Client: A histidine sits on a loop of my target, beside a strand carrying a phenylalanine. The protein, possibly a single domain of it, is the pyridoxamine 5'-phosphate oxidase putative domain-containing protein from Rhodoplanes serenus.

Target sequence: MQSFDEVVAEFLSRPKLMLHQPKWQQKAHPDFAAAGAKVVVSGSNAIVGRLVMTAHVLRVPRKYGFALIFRGKRVFALDVNPGRSHRNLLTKGAVSETHWQCWPAMEAEADGRDLMFAGWLNCFLLRARISGRFPIKPPPHRGQGVQLRLFNGD

Starting 64-residue minibinder: MKLSEKEKRKLIIKELKAQGITDEEIAAVFEYFKDKDADEIYADLLPYIEEKEDLKAFVKSLMQ

This is the structural model for those sequences.
Amino acid sequence: MQSFDEVVAEFLSRPKLMLHQPKWQQKAHPDFAAAGAKVVVSGSNAIVGRLVMTAHVLRVPRKYGFALIFRGKRVFALDVNPGRSHRNLLTKGAVSETHWQCWPAMEAEADGRDLMFAGWLNCFLLRARISGRFPIKPPPHRGQGVQLRLFNGD
Amino acid sequence: MKLSEKEKRKLIIKELKAQGITDEEIAAVFEYFKDKDADEIYADLLPYIEEKEDLKAFVKSLMQ
Repeated sequence: MQSFDEVVAEFLSRPKLMLHQPKWQQKAHPDFAAAGAKVVVSGSNAIVGRLVMTAHVLRVPRKYGFALIFRGKRVFALDVNPGRSHRNLLTKGAVSETHWQCWPAMEAEADGRDLMFAGWLNCFLLRARISGRFPIKPPPHRGQGVQLRLFNGD
Repeated sequence: MKLSEKEKRKLIIKELKAQGITDEEIAAVFEYFKDKDADEIYADLLPYIEEKEDLKAFVKSLMQ
């Protein structure tokens, strides 16, 4: 009987409250930004995790992800990686690599839906049972110019 | 200008060192991710990098 797996299962199943607004920050790797916030299990101030969002700031179509970190482990995640050849590969449907992972197996569960950031965010928050009153902005995107990085739209 | 794979790996190393991760631990991280390129490695590490204690816990799990 795995006590850590049981503790994680409890954390994942319980309603959680986001404690502050995630704010996107440029990271040392110039192609990535991240944002995050602490979450606590509702009714238990001692059970704490972290919501983390990451994004590639130049990739088209957008690549980004959501994760819950609990006691140093990534225990729940959504990686959004839609394929591009939609008009050429519509009948295949297999070009999207968007998937979910959940502790303990962390096996990829494919999700072929075509959602915008706000749609995926809502799906993640709902499945993770996270609530909060903080607006969450979409990740920054610096349009790819020839050999240049441009800071547009925060 | 695109960063090379080698340059991207140096950025990862620099950020891990700035968080207090030792050279031995960094080697363990790159061994754990040996089948991934630098962008994939950074994307996988970035959730931990956001909090020093989570990063330390992750790295310790790689050592034993």

Consultant: The structures and outcomes here are all predictions, with no affinity measurements behind them. Each candidate is compared with the baseline, the best design up to that point.

Client: What about alanine in place of the binder's Asp39, in helix 3?

Consultant: Asp39 hydrogen-bonds to target His29 and rests against Phe32, near the like-charged Asp31. The mutation is predicted to be harmful. No reliable binding arrangement emerges, perhaps because this design depends on that hydrogen bond.

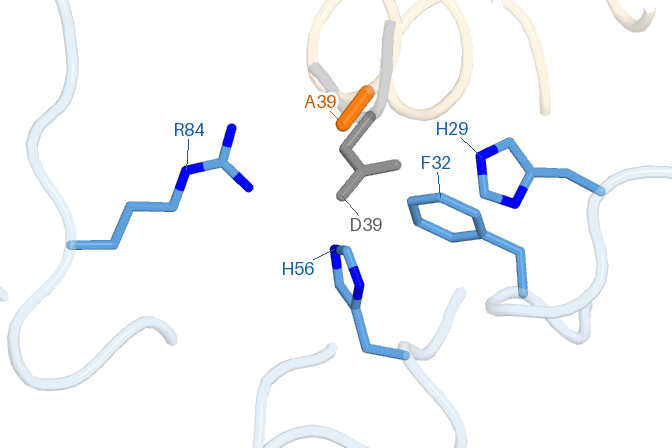
Alanine in place of Asp39 near target His29 and Phe32, with the old side chain gray, the new one orange and target residues blue. Dashes in these pictures mark polar contacts in a single prediction; the text goes by what most predictions agree on, which may be fewer bonds.

Client: And serines in place of Pro47 in helix 3 and Ala57 in helix 4?

Consultant: Pro47 sits against target Val52, Thr54 and Ile69, its backbone hydrogen-bonded to Arg50; Ala57 grazes Gly72. The pair is predicted to be harmful, leaving the binder's placement uncertain. Serine may suit that largely nonpolar patch poorly, but neither mutation is isolated.

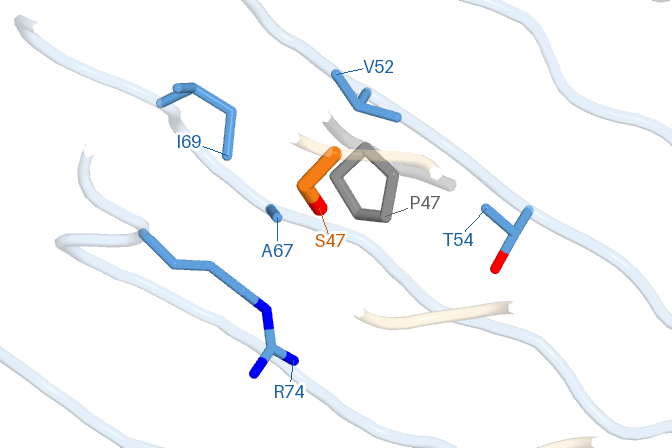
Serine in place of Pro47, with target Val52, Thr54 and Ile69.

Client: Aspartate in place of Tyr42, in helix 3?

Consultant: The ring lies against target Lys27, His29 and Phe32. Replacing it is predicted to be very harmful, and no convincing complex forms. A short, charged side chain probably cannot cover that broad surface.

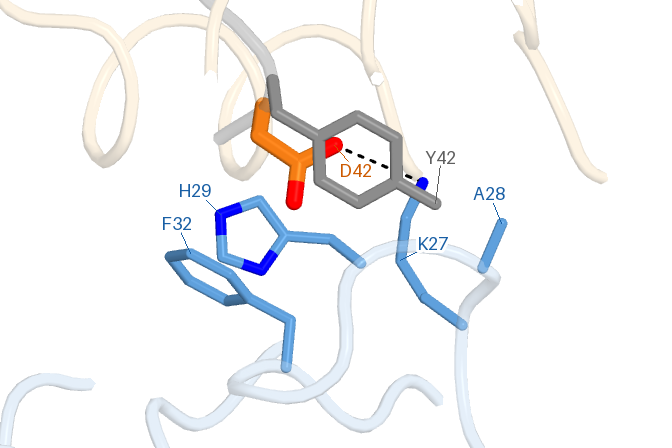
Aspartate in place of Tyr42, with target Lys27, His29 and Phe32.

Client: Methionine in place of Ile49, also in helix 3?

Consultant: Ile49 has no lasting contact with the target. The mutation is predicted to be helpful and enters the baseline. Methionine makes no lasting contact either, but binder Leu11 gains target Ala28 and His29, so the effect may be indirect.

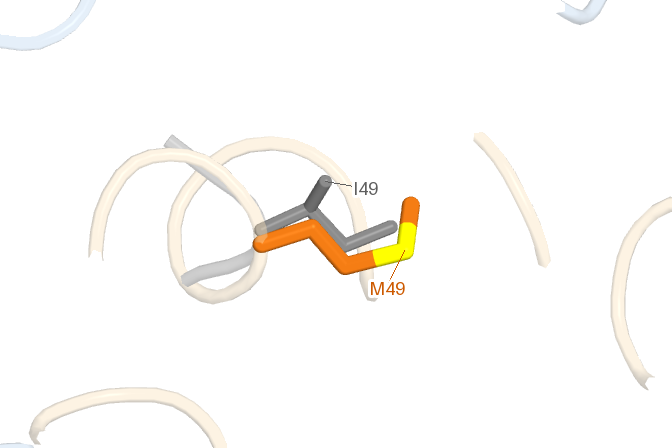
Methionine in place of Ile49, with no target residue close enough to show.

Client: Serine in place of Lys8, in helix 1?

Consultant: Lys8 leans on target His29. Serine is predicted to be helpful, so it is kept. It hydrogen-bonds to His29, and binder Leu3 now reaches that ring too. A short hydroxyl side chain probably partners the histidine better than a long, flexible one.

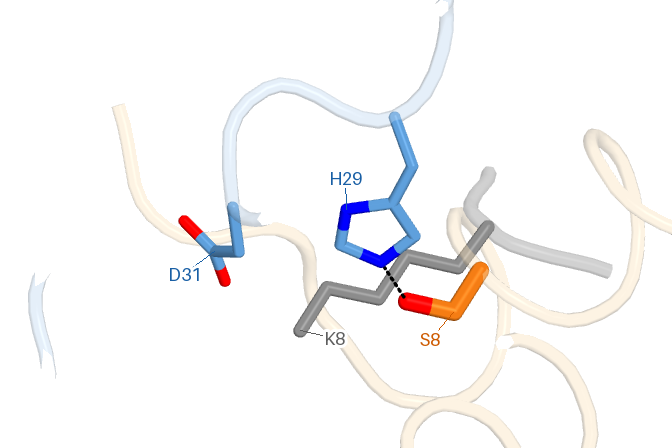
Serine in place of Lys8, with target His29 and Asp31.

Client: Valine in place of Leu46, in helix 3?

Consultant: Leu46 touches target Lys27, Ala34 and Thr54. This candidate is predicted to be harmless, though no better, and the baseline stands. Valine retains only Thr54, which binder Pro47 loses. Leucine's full reach seems dispensable.

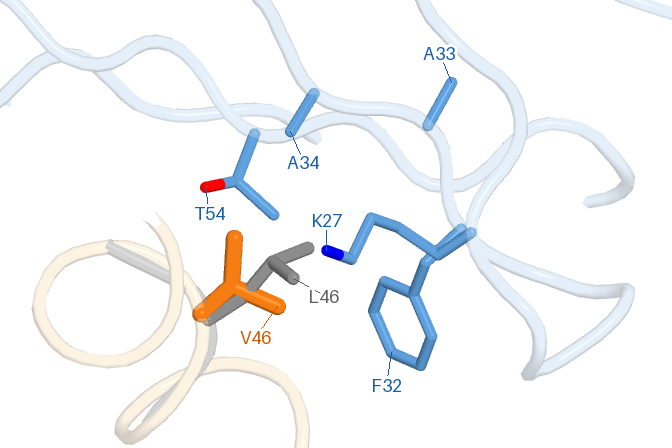
Valine in place of Leu46, with target Lys27, Ala34 and Thr54.

Client: Glutamate in place of Asp37 and histidine in place of Leu46?

Consultant: Asp37, in a loop, has no regular target partner; Leu46 has those same neighbours. Together the mutations are predicted to be very harmful. Glutamate finds no partner and histidine keeps leucine's, but binder Asp39 loses its bond to target His29, Leu11 leaves Ala28 and Pro47 leaves Thr54, despite a new backbone bond from Leu3 to Asp31. A polar ring may unsettle the packing, though glutamate could contribute.

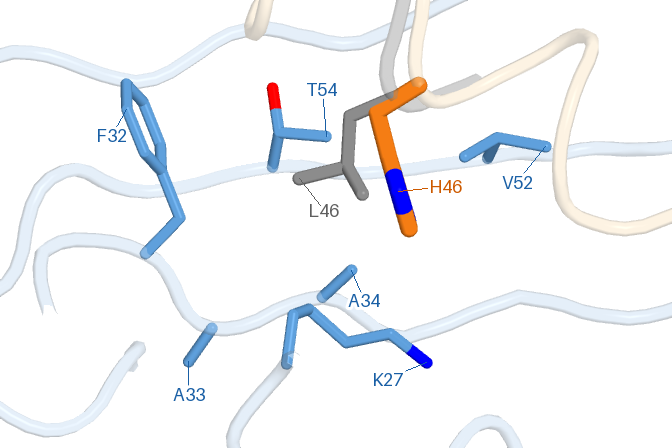
Histidine in place of Leu46, with target Lys27, Ala34 and Thr54.

Client: Glycine in place of Ala43 and aspartate in place of Glu51?

Consultant: Ala43, in helix 3, meets target Phe32; Glu51, in the following loop, lies along Arg50. The combination is predicted to be helpful, and both join the baseline. Glycine only brushes Phe32, while aspartate adds a salt bridge to Arg50. That pairing is a plausible reason, but the credit cannot be divided.

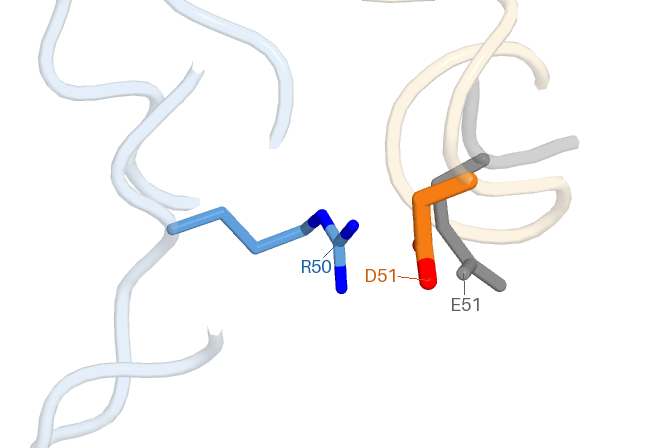
Aspartate in place of Glu51, with target Arg50.

Client: Threonine in place of Leu11, with alanine in place of Asp39?

Consultant: Leu11, in helix 1, covers target Ala28 and His29, and Asp39 bonds to His29. This pair is predicted to be harmless, without displacing the baseline. Threonine keeps both contacts; alanine merely skims His29 and Phe32. Binder Asp51 loses its salt bridge, while Tyr42 gains a hydrogen bond to target Ala28's backbone, so losses and gains may balance.

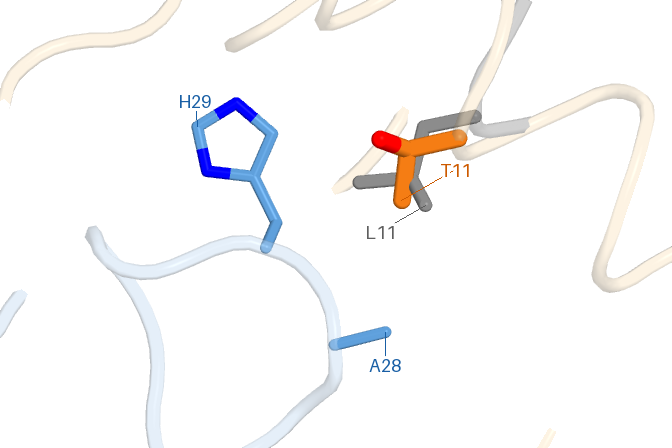
Threonine in place of Leu11, with target Ala28 and His29.

Client: Tryptophan in place of Glu15, in helix 1?

Consultant: Glu15 just reaches target Ala28 and His29. Tryptophan is predicted to be harmful. It finds no stable contact, and although binder Tyr42 gains a bond to target His29's backbone, Leu46 and Glu50 lose Ala34 and Tyr48 loses Lys73. The bulky ring may shift the binder.

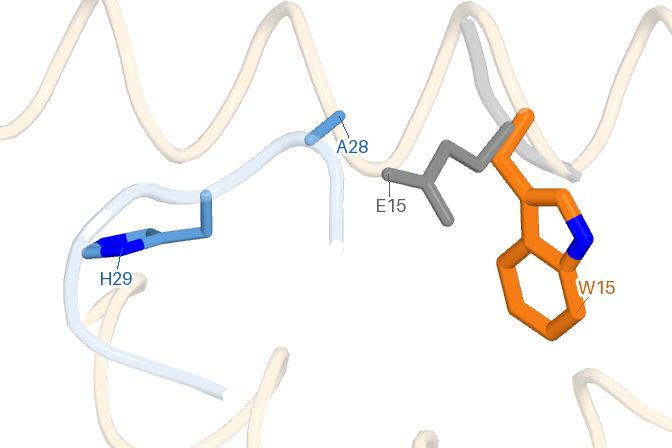
Tryptophan in place of Glu15, with target Ala28 and His29.

Client: Threonine in place of Leu11 alone?

Consultant: Leucine rests on target Ala28 and His29, and the swap is predicted to be harmless, leaving the baseline unchanged. Threonine holds both, and binder Glu15 settles against Ala28. A smaller branched side chain apparently suffices.

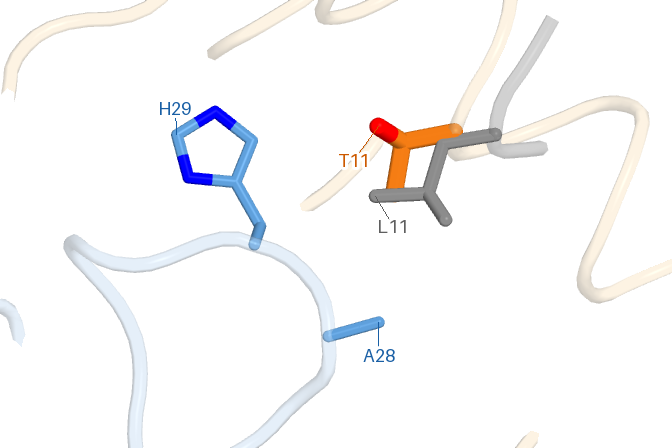
Threonine in place of Leu11 alone, with target Ala28 and His29.

Client: Threonine in place of Ser4, in the opening loop?

Consultant: Ser4 makes no sustained target contact. Threonine is predicted to be harmless but is not adopted. It stays clear too, which probably explains the indifference.

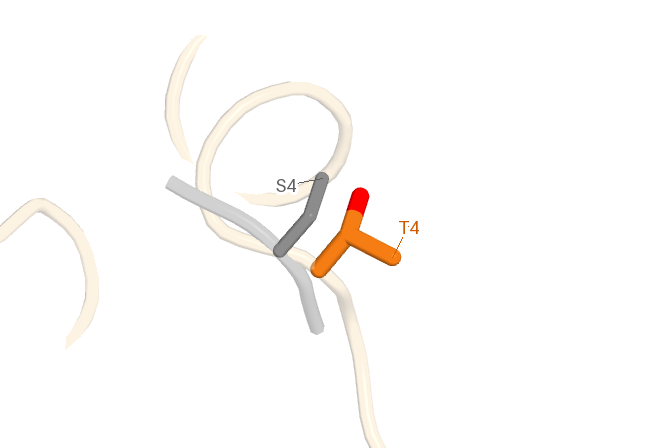
Threonine in place of Ser4, with no target residue near enough to draw.

Client: Serine in place of Leu11 and leucine in place of Asp39?

Consultant: Both original residues meet target His29, and Leu11 also touches Ala28. The candidate is predicted to be very harmful, with no dependable placement. Serine offers little packing surface and leucine adds bulk without hydrogen bonding; either or both could be responsible.

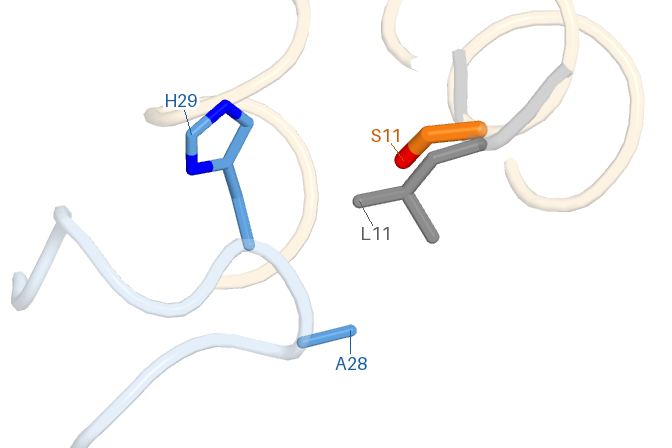
Serine in place of Leu11, overlaid on the earlier design's pose, with target Ala28 and His29.

Client: Valine in place of Leu46 on the present baseline?

Consultant: Leucine now spans target Lys27, Phe32, Ala34 and Thr54. Again valine is predicted to be harmless, and leucine stays. Valine touches only Thr54, and binder Pro47 loses that contact. A compact hydrophobic residue seems adequate.

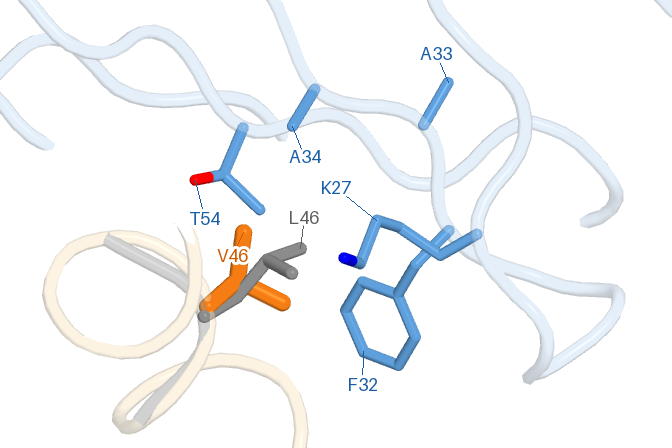
Valine in place of Leu46, with target Lys27, Phe32, Ala34 and Thr54.

Client: And alanine in place of Asp39 alone, on this baseline?

Consultant: Asp39 still hydrogen-bonds to target His29. This time the mutation is predicted to be harmless, though it is not retained. Alanine grazes His29, Asp31 and Phe32; binder Glu50 loses target Ala34, and Asp51 its salt bridge. Unlike the starting design, this one has Ser8 to partner His29, which may explain the tolerance.

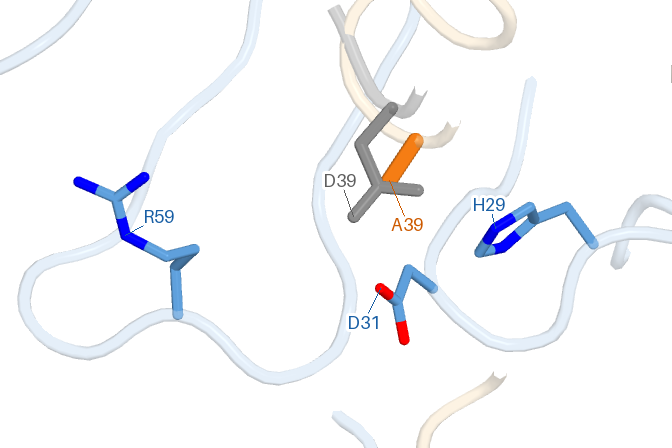
Alanine in place of Asp39, with target His29 and Asp31.

Client: Methionine in place of Leu46?

Consultant: Leucine contacts target Lys27, Phe32, Ala34 and Thr54. Methionine is predicted to be harmful. It keeps them all, so contacts do not explain the result; its flexibility may be a cost.

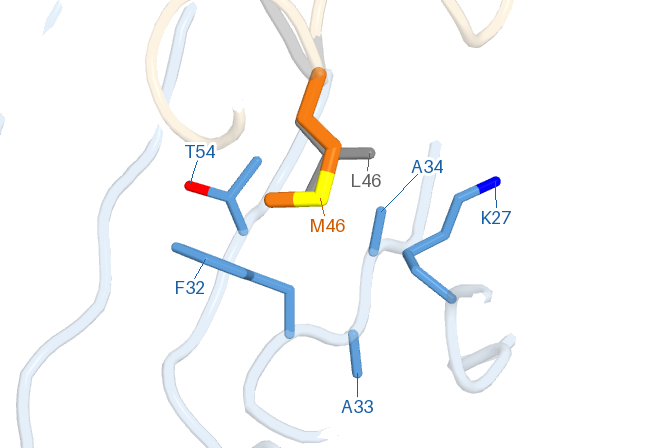
Methionine in place of Leu46, with target Lys27, Phe32, Ala34 and Thr54.

Client: Which design is best overall?

Consultant: The baseline carrying Ser8, Gly43, Met49 and Asp51. It is predicted to be far better than the start, with a confidently modelled interface.

Its sequence: MKLSEKESRKLIIKELKAQGITDEEIAAVFEYFKDKDADEIYGDLLPYMEDKEDLKAFVKSLMQ

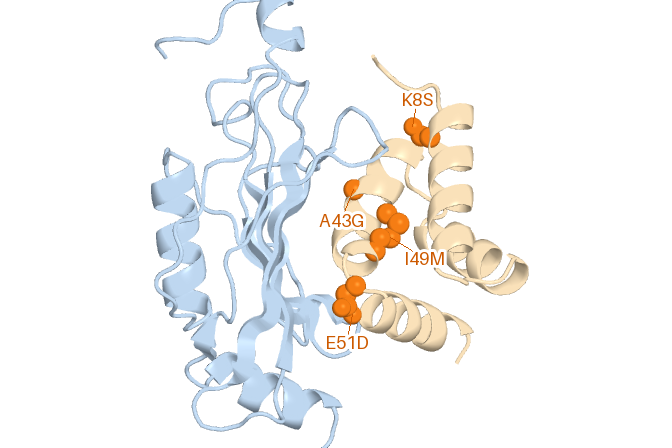
The whole final complex, with the target pale blue, the binder pale orange and side chains that differ from the start as orange spheres.

Client: So what does this target want?

Consultant: The predictions favor surrounding target His29 with a small hydrogen-bonding residue at binder position 8, leucine or threonine at 11, and tyrosine at 42, which also covers target Lys27 and Phe32. Binder Asp39 adds a hydrogen bond that becomes dispensable in the improved design.

Along the target's strands, they favor leucine or valine at binder position 46, with Pro47 against target Val52, Thr54 and Ile69. The best design also pairs binder Glu50 with target Lys27 and Asp51 with Arg50, and keeps Met49, whose benefit seems indirect.

They argue against aspartate at 42, tryptophan at 15 and methionine at 46. Serines at 47 and 57, histidine at 46 with glutamate at 37, and serine at 11 with leucine at 39 are combinations to avoid, though their individual effects remain unknown.